How does an antibody grip a surface where greasy and charged side chains sit side by side? That is the problem posed by a DUF2188 domain-containing protein from Thermococci. The site consists mostly of β-strands, whose tyrosines and isoleucines invite burial while neighbouring lysines, arginines and glutamates need water or a polar partner. None of the binders here has been made or tested, so all structures and binding effects are predictions.

Target sequence: MFMAEFKLRFGDRKWYVRRIIEAESLEEAEEKARRYAELMNKGEVTWELSYVIESKRPLIVGDDELKKLA

Starting antibody Fv: VH: QVQLVQSGAEVKKPGASVKVSCKAFGYTFTKNLIHWVRQAPGQGLEWVGWIVPGSGKTNYAQKFQGRVTMTRDTSISTAYMELSRLRSDDTAVYYCAREEVVLMAFDIWGQGTMVTVSS VL: DIQMTQSPSSVSASVGDRVTIACRASESISKDLNWYQQRPGKAPQLLIYAASTLHSGVPSRFSGSGSGTDFTLTINSLQPEDFATYYCQQKNWLTYTFGGGTKLEIK

The predicted pose of the binder on its target:
Amino acid sequence: MFMAEFKLRFGDRKWYVRRIIEAESLEEAEEKARRYAELMNKGEVTWELSYVIESKRPLIVGDDELKKLA
Amino acid sequence: QVQLVQSGAEVKKPGASVKVSCKAFGYTFTKNLIHWVRQAPGQGLEWVGWIVPGSGKTNYAQKFQGRVTMTRDTSISTAYMELSRLRSDDTAVYYCAREEVVLMAFDIWGQGTMVTVSS
Amino acid sequence: DIQMTQSPSSVSASVGDRVTIACRASESISKDLNWYQQRPGKAPQLLIYAASTLHSGVPSRFSGSGSGTDFTLTINSLQPEDFATYYCQQKNWLTYTFGGGTKLEIK
């Protein structure tokens, strides 16, 4: 289980989102995250991949709220 | 016991470089970020940047871009920060800190490394 | 970048007092705010994350509140060991910013 963080921008508005990525390796997770950002960049919001890290999928504050932008 | 242990104090002349180490104990080094934060004598905390130990990806504060390099050696669970072209206002205690990714907070800090830059 | 303003810069108080420290962000950061305590000569220690959640082992006399731009740290019934400098910290868009600090001195 991996987590990707993305930097988002729309005009002057800037924020971040986090996505959980199922992959067998860091390399696979990074490729999936880059592809996701490329697809999302076709819209009005700019998506830039910040980083990918292996994660245990915590149930701590804020995690589920960060996924609401889908 | 989870901890970060840093290398010892350094005294440098202006124009030199310094490389500080930060060894992680008691947790999986690649599952959390390492940040570097400095504190000049009598001053507040200043964020320098982060490294993702698993990928080696880095992000530096704009002020340090071009002078700082953060690296790691995962085989010995150690992060490094190198600051080049030192000047007297780089005199500070340099901390490494673990960001617990879930908390999005720095839950473990190293003891600090004093770097003194003087002629 | 987001500016973090702490107030007051210092405060003197007696053991048993209630002390409140403020932190303001120049734009909304939701609840992405942490509080750290730094005792003289020591590394900072995490007190509160996500604006109001106490870190493991932090005494219940500490509390945090706020959302958006205005945040507070409160110490109920100040103890001698609470003599320290307190920093707020935000995470926003790949960067981290600390407030300027509040030095708490025991009378």

Numbering runs sequentially along each chain, without an antibody numbering scheme. Binder residues are labelled heavy or light, and each candidate is compared with its parent, the best design so far.

The first candidate combines heavy Val52Met, Glu99Trp and Met104Tyr, and its predicted affinity is lower. In the parent, heavy Val52 in CDR-H2 rests on target Tyr51 and Ile53. In CDR-H3, heavy Met104 covers target Tyr16 and Arg18, while heavy Glu99 grazes that arginine. Three larger side chains may crowd the site, but the candidate has no reliable pose to confirm this.

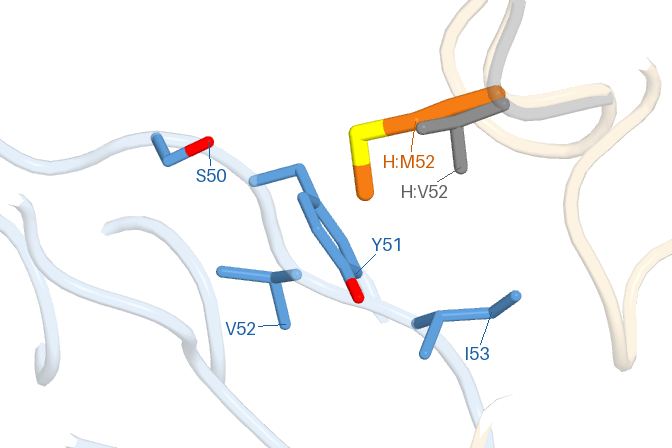
Heavy Val52Met is laid onto the parent's pose near target Tyr51 and Ile53, with the old side chain gray, the new one orange and target residues blue. In every panel, a dashed line is a polar contact in that particular model; the text follows the consensus of the predictions, so the two can differ.

With heavy Leu33Val and light Lys91Met, the modelled interface deteriorates sharply. Heavy Leu33 in CDR-H1 normally meets target Tyr51, and light Lys91 in CDR-L3 lies against target Tyr16 and forms a salt bridge with Glu5. Valine has less reach and methionine has no charge, so either could matter, although the new binding geometry is uncertain.

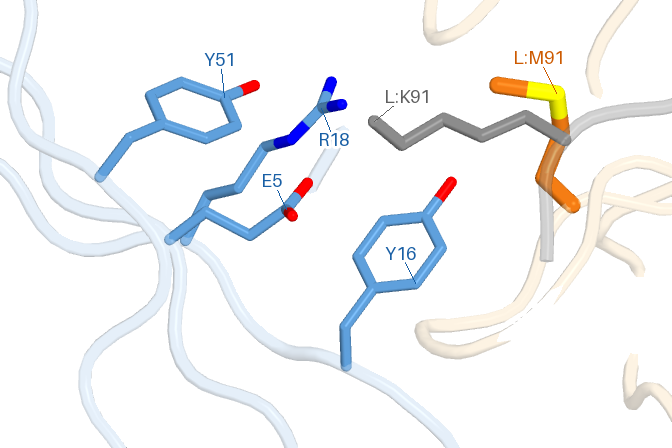
Light Lys91Met is shown among target Glu5, Tyr16, Arg18 and Tyr51.

Heavy Val101Asp and Met104Gln, together with light Trp93Lys, give much lower predicted affinity. The parent's light Trp93 spreads across target Lys7, Arg9, Lys14 and Trp15, an unpromising neighbourhood for another positive charge. The heavy edits put polar groups where nonpolar ones meet target Ile53 and Tyr16. No dependable pose emerges, and the three effects cannot be separated.

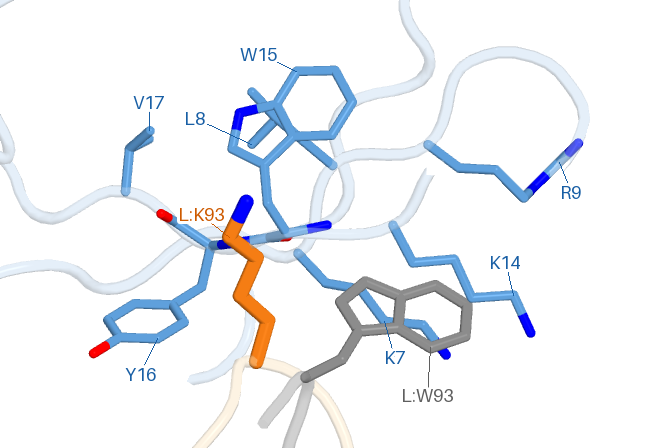
Light Trp93Lys is overlaid on the parent's pose beside target Lys7, Arg9, Lys14 and Trp15.

Next come light Asp32Ile, Tyr49Thr and Thr53Ala, and the modelled interface improves. Light position 32 in CDR-L1 trades a hydrogen bond to target Tyr16 for packing against Val61 and Gly62. Light framework position 49 gives up a faint contact with target Ile60, and light position 53 has no steady partner before or after. Isoleucine may be easier to bury than aspartate, but the credit belongs to the group, and all three edits carry forward.

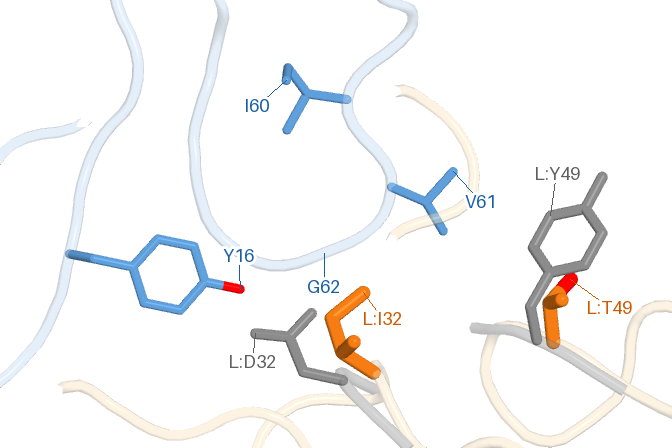
Light Asp32Ile and Tyr49Thr appear with target Tyr16, Ile60, Val61 and Gly62.

Pairing heavy Leu33Asn with Val101Pro leaves predicted affinity far lower than the new parent's. Heavy Val101 hydrogen-bonds to target Arg18 through its backbone, which proline could distort, and asparagine offers target Tyr51 a polar amide in place of a hydrocarbon. Both explanations are tentative because the candidate cannot be placed with confidence.

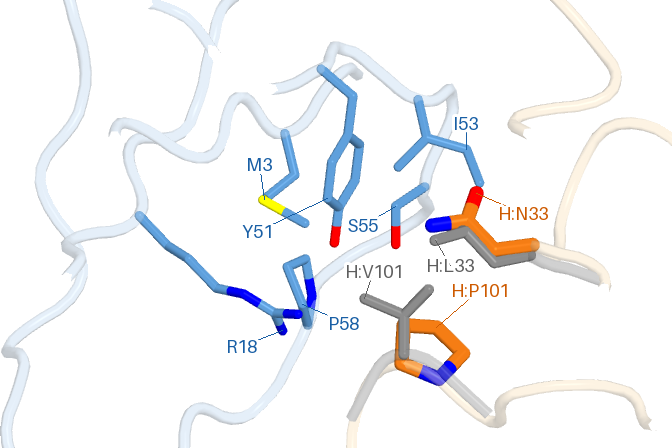
Heavy Val101Pro and Leu33Asn are laid onto the parent's pose near target Arg18, Tyr51 and Ile53.

For heavy Val102Trp alone, predicted affinity is higher. The valine in CDR-H3 contacts target Leu59, whereas tryptophan reaches Met3, Ile20, Ser55, Arg57 and Leu66 and hydrogen-bonds to Ser55. A broad ring with a polar NH seems well suited to this partly greasy, partly polar patch. The edit joins the parent.

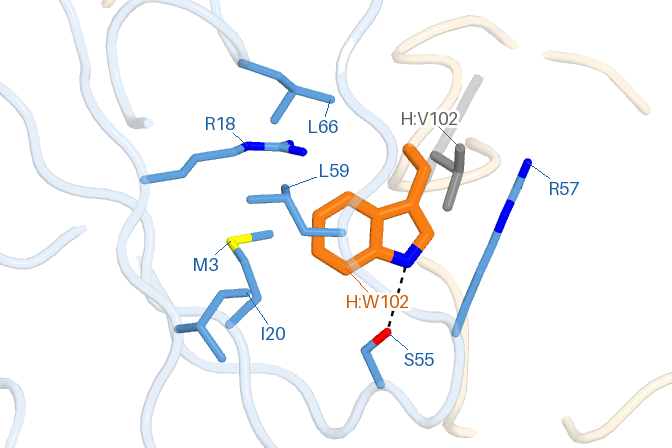
Heavy Val102Trp is shown with target Met3, Ile20, Ser55, Arg57, Leu59 and Leu66.

Heavy Asn32Ser and Gly54Ala leave predicted affinity about the same. Before and after, these positions only brush target Ile53 and Leu26, respectively, which may explain their tolerance. Heavy Val52 loses its packing against target Ile53 at no evident net cost. The parent stays.

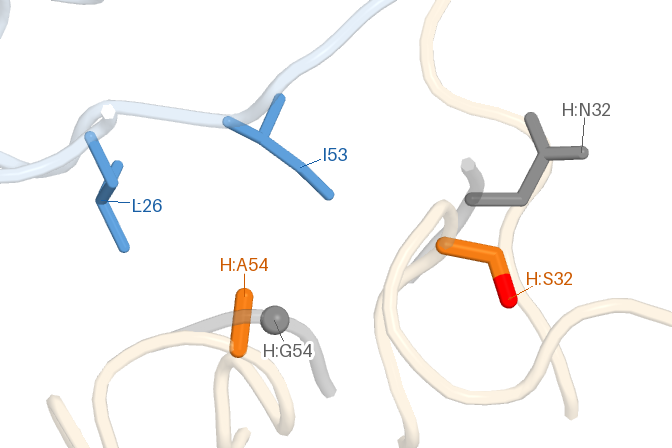
Heavy Asn32Ser and Gly54Ala appear beside target Ile53 and Leu26.

With the single edit heavy Leu33Tyr, the modelled interface deteriorates badly. Leucine sits against target Tyr51, while the tyrosine candidate finds no convincing pose. Together with the valine and asparagine candidates, this suggests a snug space for a medium-sized nonpolar side chain, though only tyrosine is tried in isolation.

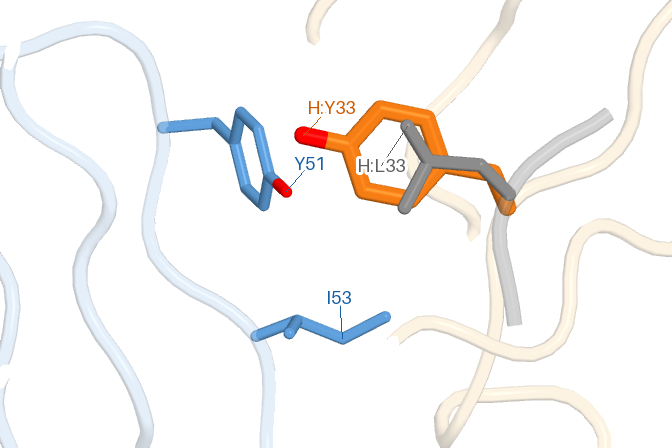
Heavy Leu33Tyr is drawn with target Tyr51 and Ile53.

Combining heavy Gly54Val and Glu100Trp with light Ile32Arg gives lower predicted affinity. Each new side chain packs more than its predecessor, against target Leu26, Pro58 and Tyr16, respectively, and heavy Val101 picks up target Met3. Meanwhile, heavy Lys31 loses its salt bridge to target Glu54. That loss may contribute, but the clearer lesson is that extra contact does not guarantee a better design.

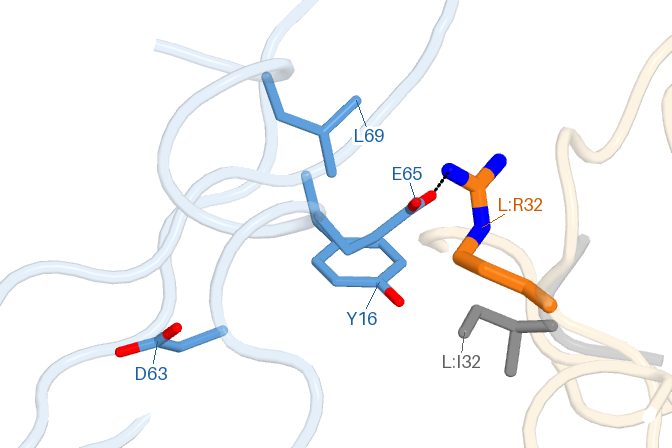
Light Ile32Arg is shown with target Tyr16, Asp63, Glu65 and Leu69.

After light Ser30Asn, predicted affinity is essentially unchanged. Either small polar residue in CDR-L1 merely skims target Tyr16, consistent with a peripheral role. Heavy Trp102 also loses its packing against target Ser55. The edit is not kept.

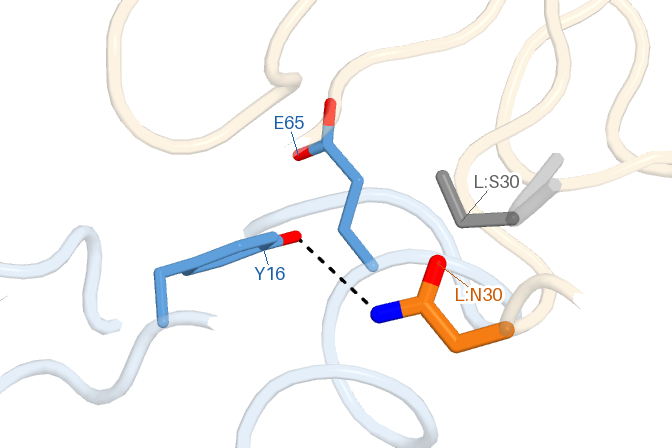
Light Ser30Asn appears with target Tyr16 and Glu65.

Heavy Trp102Asp comes with light Lys31Asn, and the modelled interface deteriorates. Tryptophan's broad packing and hydrogen bond give way to glancing contacts with target Arg18, Arg57, Pro58 and Leu59, although heavy Lys57 gains packing against target Ser50. Light position 31 has no steady partner in either form. The missing ring is therefore the likelier cause, and a negative charge near the arginines apparently cannot replace it.

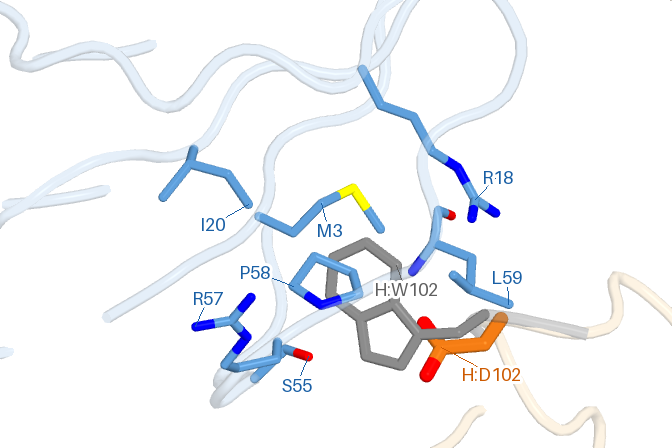
Heavy Trp102Asp is shown among target Met3, Arg18, Ile20, Ser55 and Arg57.

When heavy Leu33Tyr is paired with Glu99Arg, predicted affinity is much lower. Tyrosine again replaces the leucine beside target Tyr51, and the second edit puts a positive charge near target Arg18. Repulsion is plausible, but the pose is unresolved and the tyrosine is already damaging by itself.

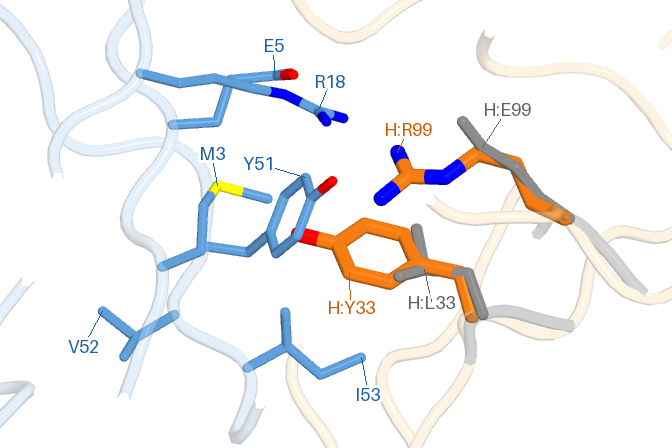
Heavy Leu33Tyr and Glu99Arg are overlaid on the parent's pose near target Arg18, Tyr51 and Ile53.

Heavy Met104Trp plus light Lys31Asn makes the modelled interface deteriorate severely. Tryptophan keeps methionine's contacts with target Tyr16 and Arg18 and adds a hydrogen bond to Glu5, while light position 31 remains unengaged. Light Ile32 settles against target Tyr16, and the salt bridge from heavy Lys31 to target Glu54 disappears. These contacts do not explain so large a decline.

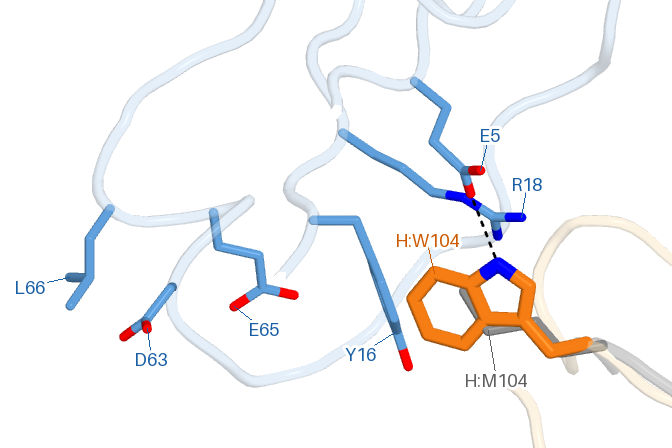
Heavy Met104Trp is drawn with target Glu5, Tyr16 and Arg18.

A candidate carrying heavy Val52Leu, heavy Gly54Arg and light Ile32Gln has far lower predicted affinity. In the parent, heavy Val52 fits against target Tyr51 and Ile53, while the other two positions lightly touch target Leu26 and Tyr16. As with methionine earlier, a longer side chain at heavy position 52 may fit poorly, but accompanying edits and an uncertain pose leave that open.

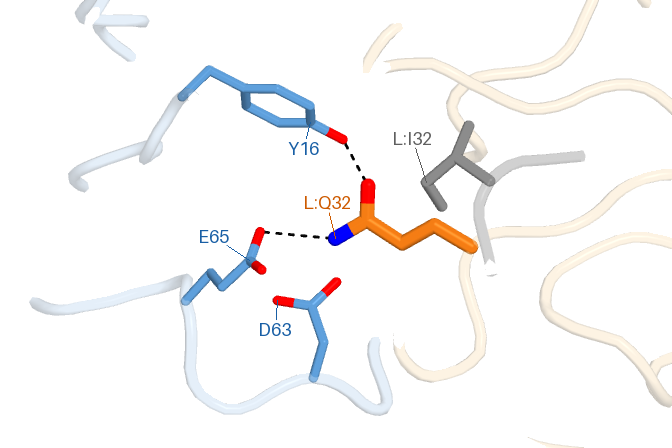
Light Ile32Gln appears with target Tyr16, Asp63 and Glu65.

With light Asn92Phe and Leu94Asp, both in CDR-L3, the modelled interface improves. Light position 92 goes from grazing target Tyr16 to lying against Lys14, whose long hydrocarbon stem can suit an aromatic ring. Light Asp94 retains leucine's contact with target Lys7 and adds a salt bridge to it. Either edit could drive the gain, and both are kept.

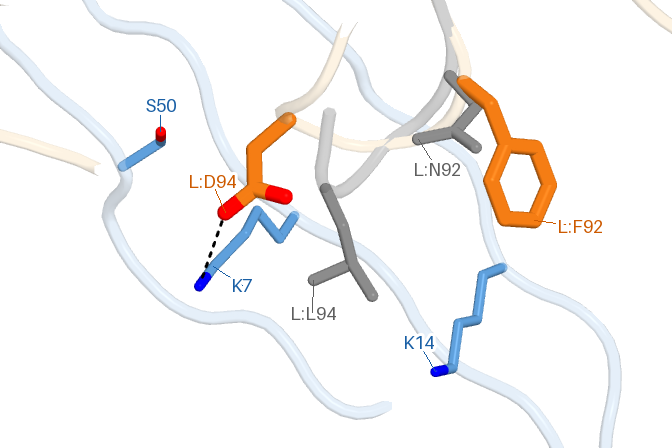
Light Leu94Asp and Asn92Phe are shown with target Lys7, Lys14 and Ser50.

The best design overall thus carries heavy Val102Trp and light Asp32Ile, Tyr49Thr, Thr53Ala, Asn92Phe and Leu94Asp. Its interface is modelled with confidence, and its predicted affinity is far higher than that of the start.

Final sequence: VH: QVQLVQSGAEVKKPGASVKVSCKAFGYTFTKNLIHWVRQAPGQGLEWVGWIVPGSGKTNYAQKFQGRVTMTRDTSISTAYMELSRLRSDDTAVYYCAREEVWLMAFDIWGQGTMVTVSS VL: DIQMTQSPSSVSASVGDRVTIACRASESISKILNWYQQRPGKAPQLLITAASALHSGVPSRFSGSGSGTDFTLTINSLQPEDFATYYCQQKFWDTYTFGGGTKLEIK

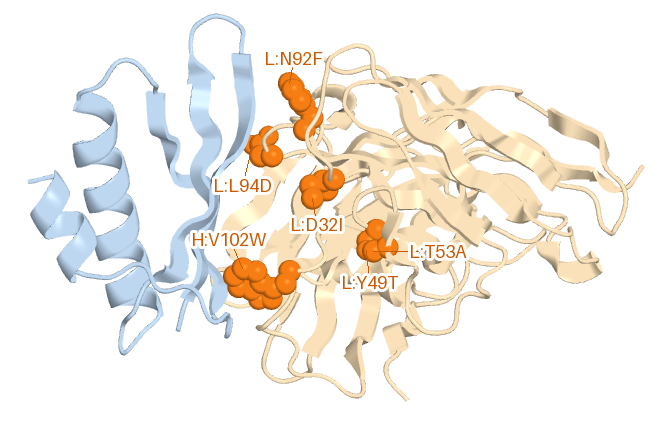
The whole final complex shows the target in pale blue and the binder in pale orange, with side chains that differ from the start as orange spheres.

On the heavy chain, the predictions favor compact nonpolar residues at positions 33 and 52, which join heavy Trp50 around target Tyr51. They favor a large aromatic at heavy 102 for the patch around target Met3, Ile20 and Ser55. Target Arg18 is met by a salt bridge from heavy Glu99, the backbone of heavy Val101 and the flexible side chain of heavy Met104.

On the light chain, the favored pattern is lysine at 91 opposite target Glu5, aromatics at light 92 and 93 against target Lys14, and an acid at light 94 beside target Lys7. Isoleucine at light 32 is supported only as part of a group. The clearest thing to avoid is tyrosine at heavy 33. Combined edits also argue against shrinking that position or making it polar, enlarging heavy 52 or 104, putting proline at heavy 101, and replacing the tryptophan at heavy 102 or light 93 with a charged residue.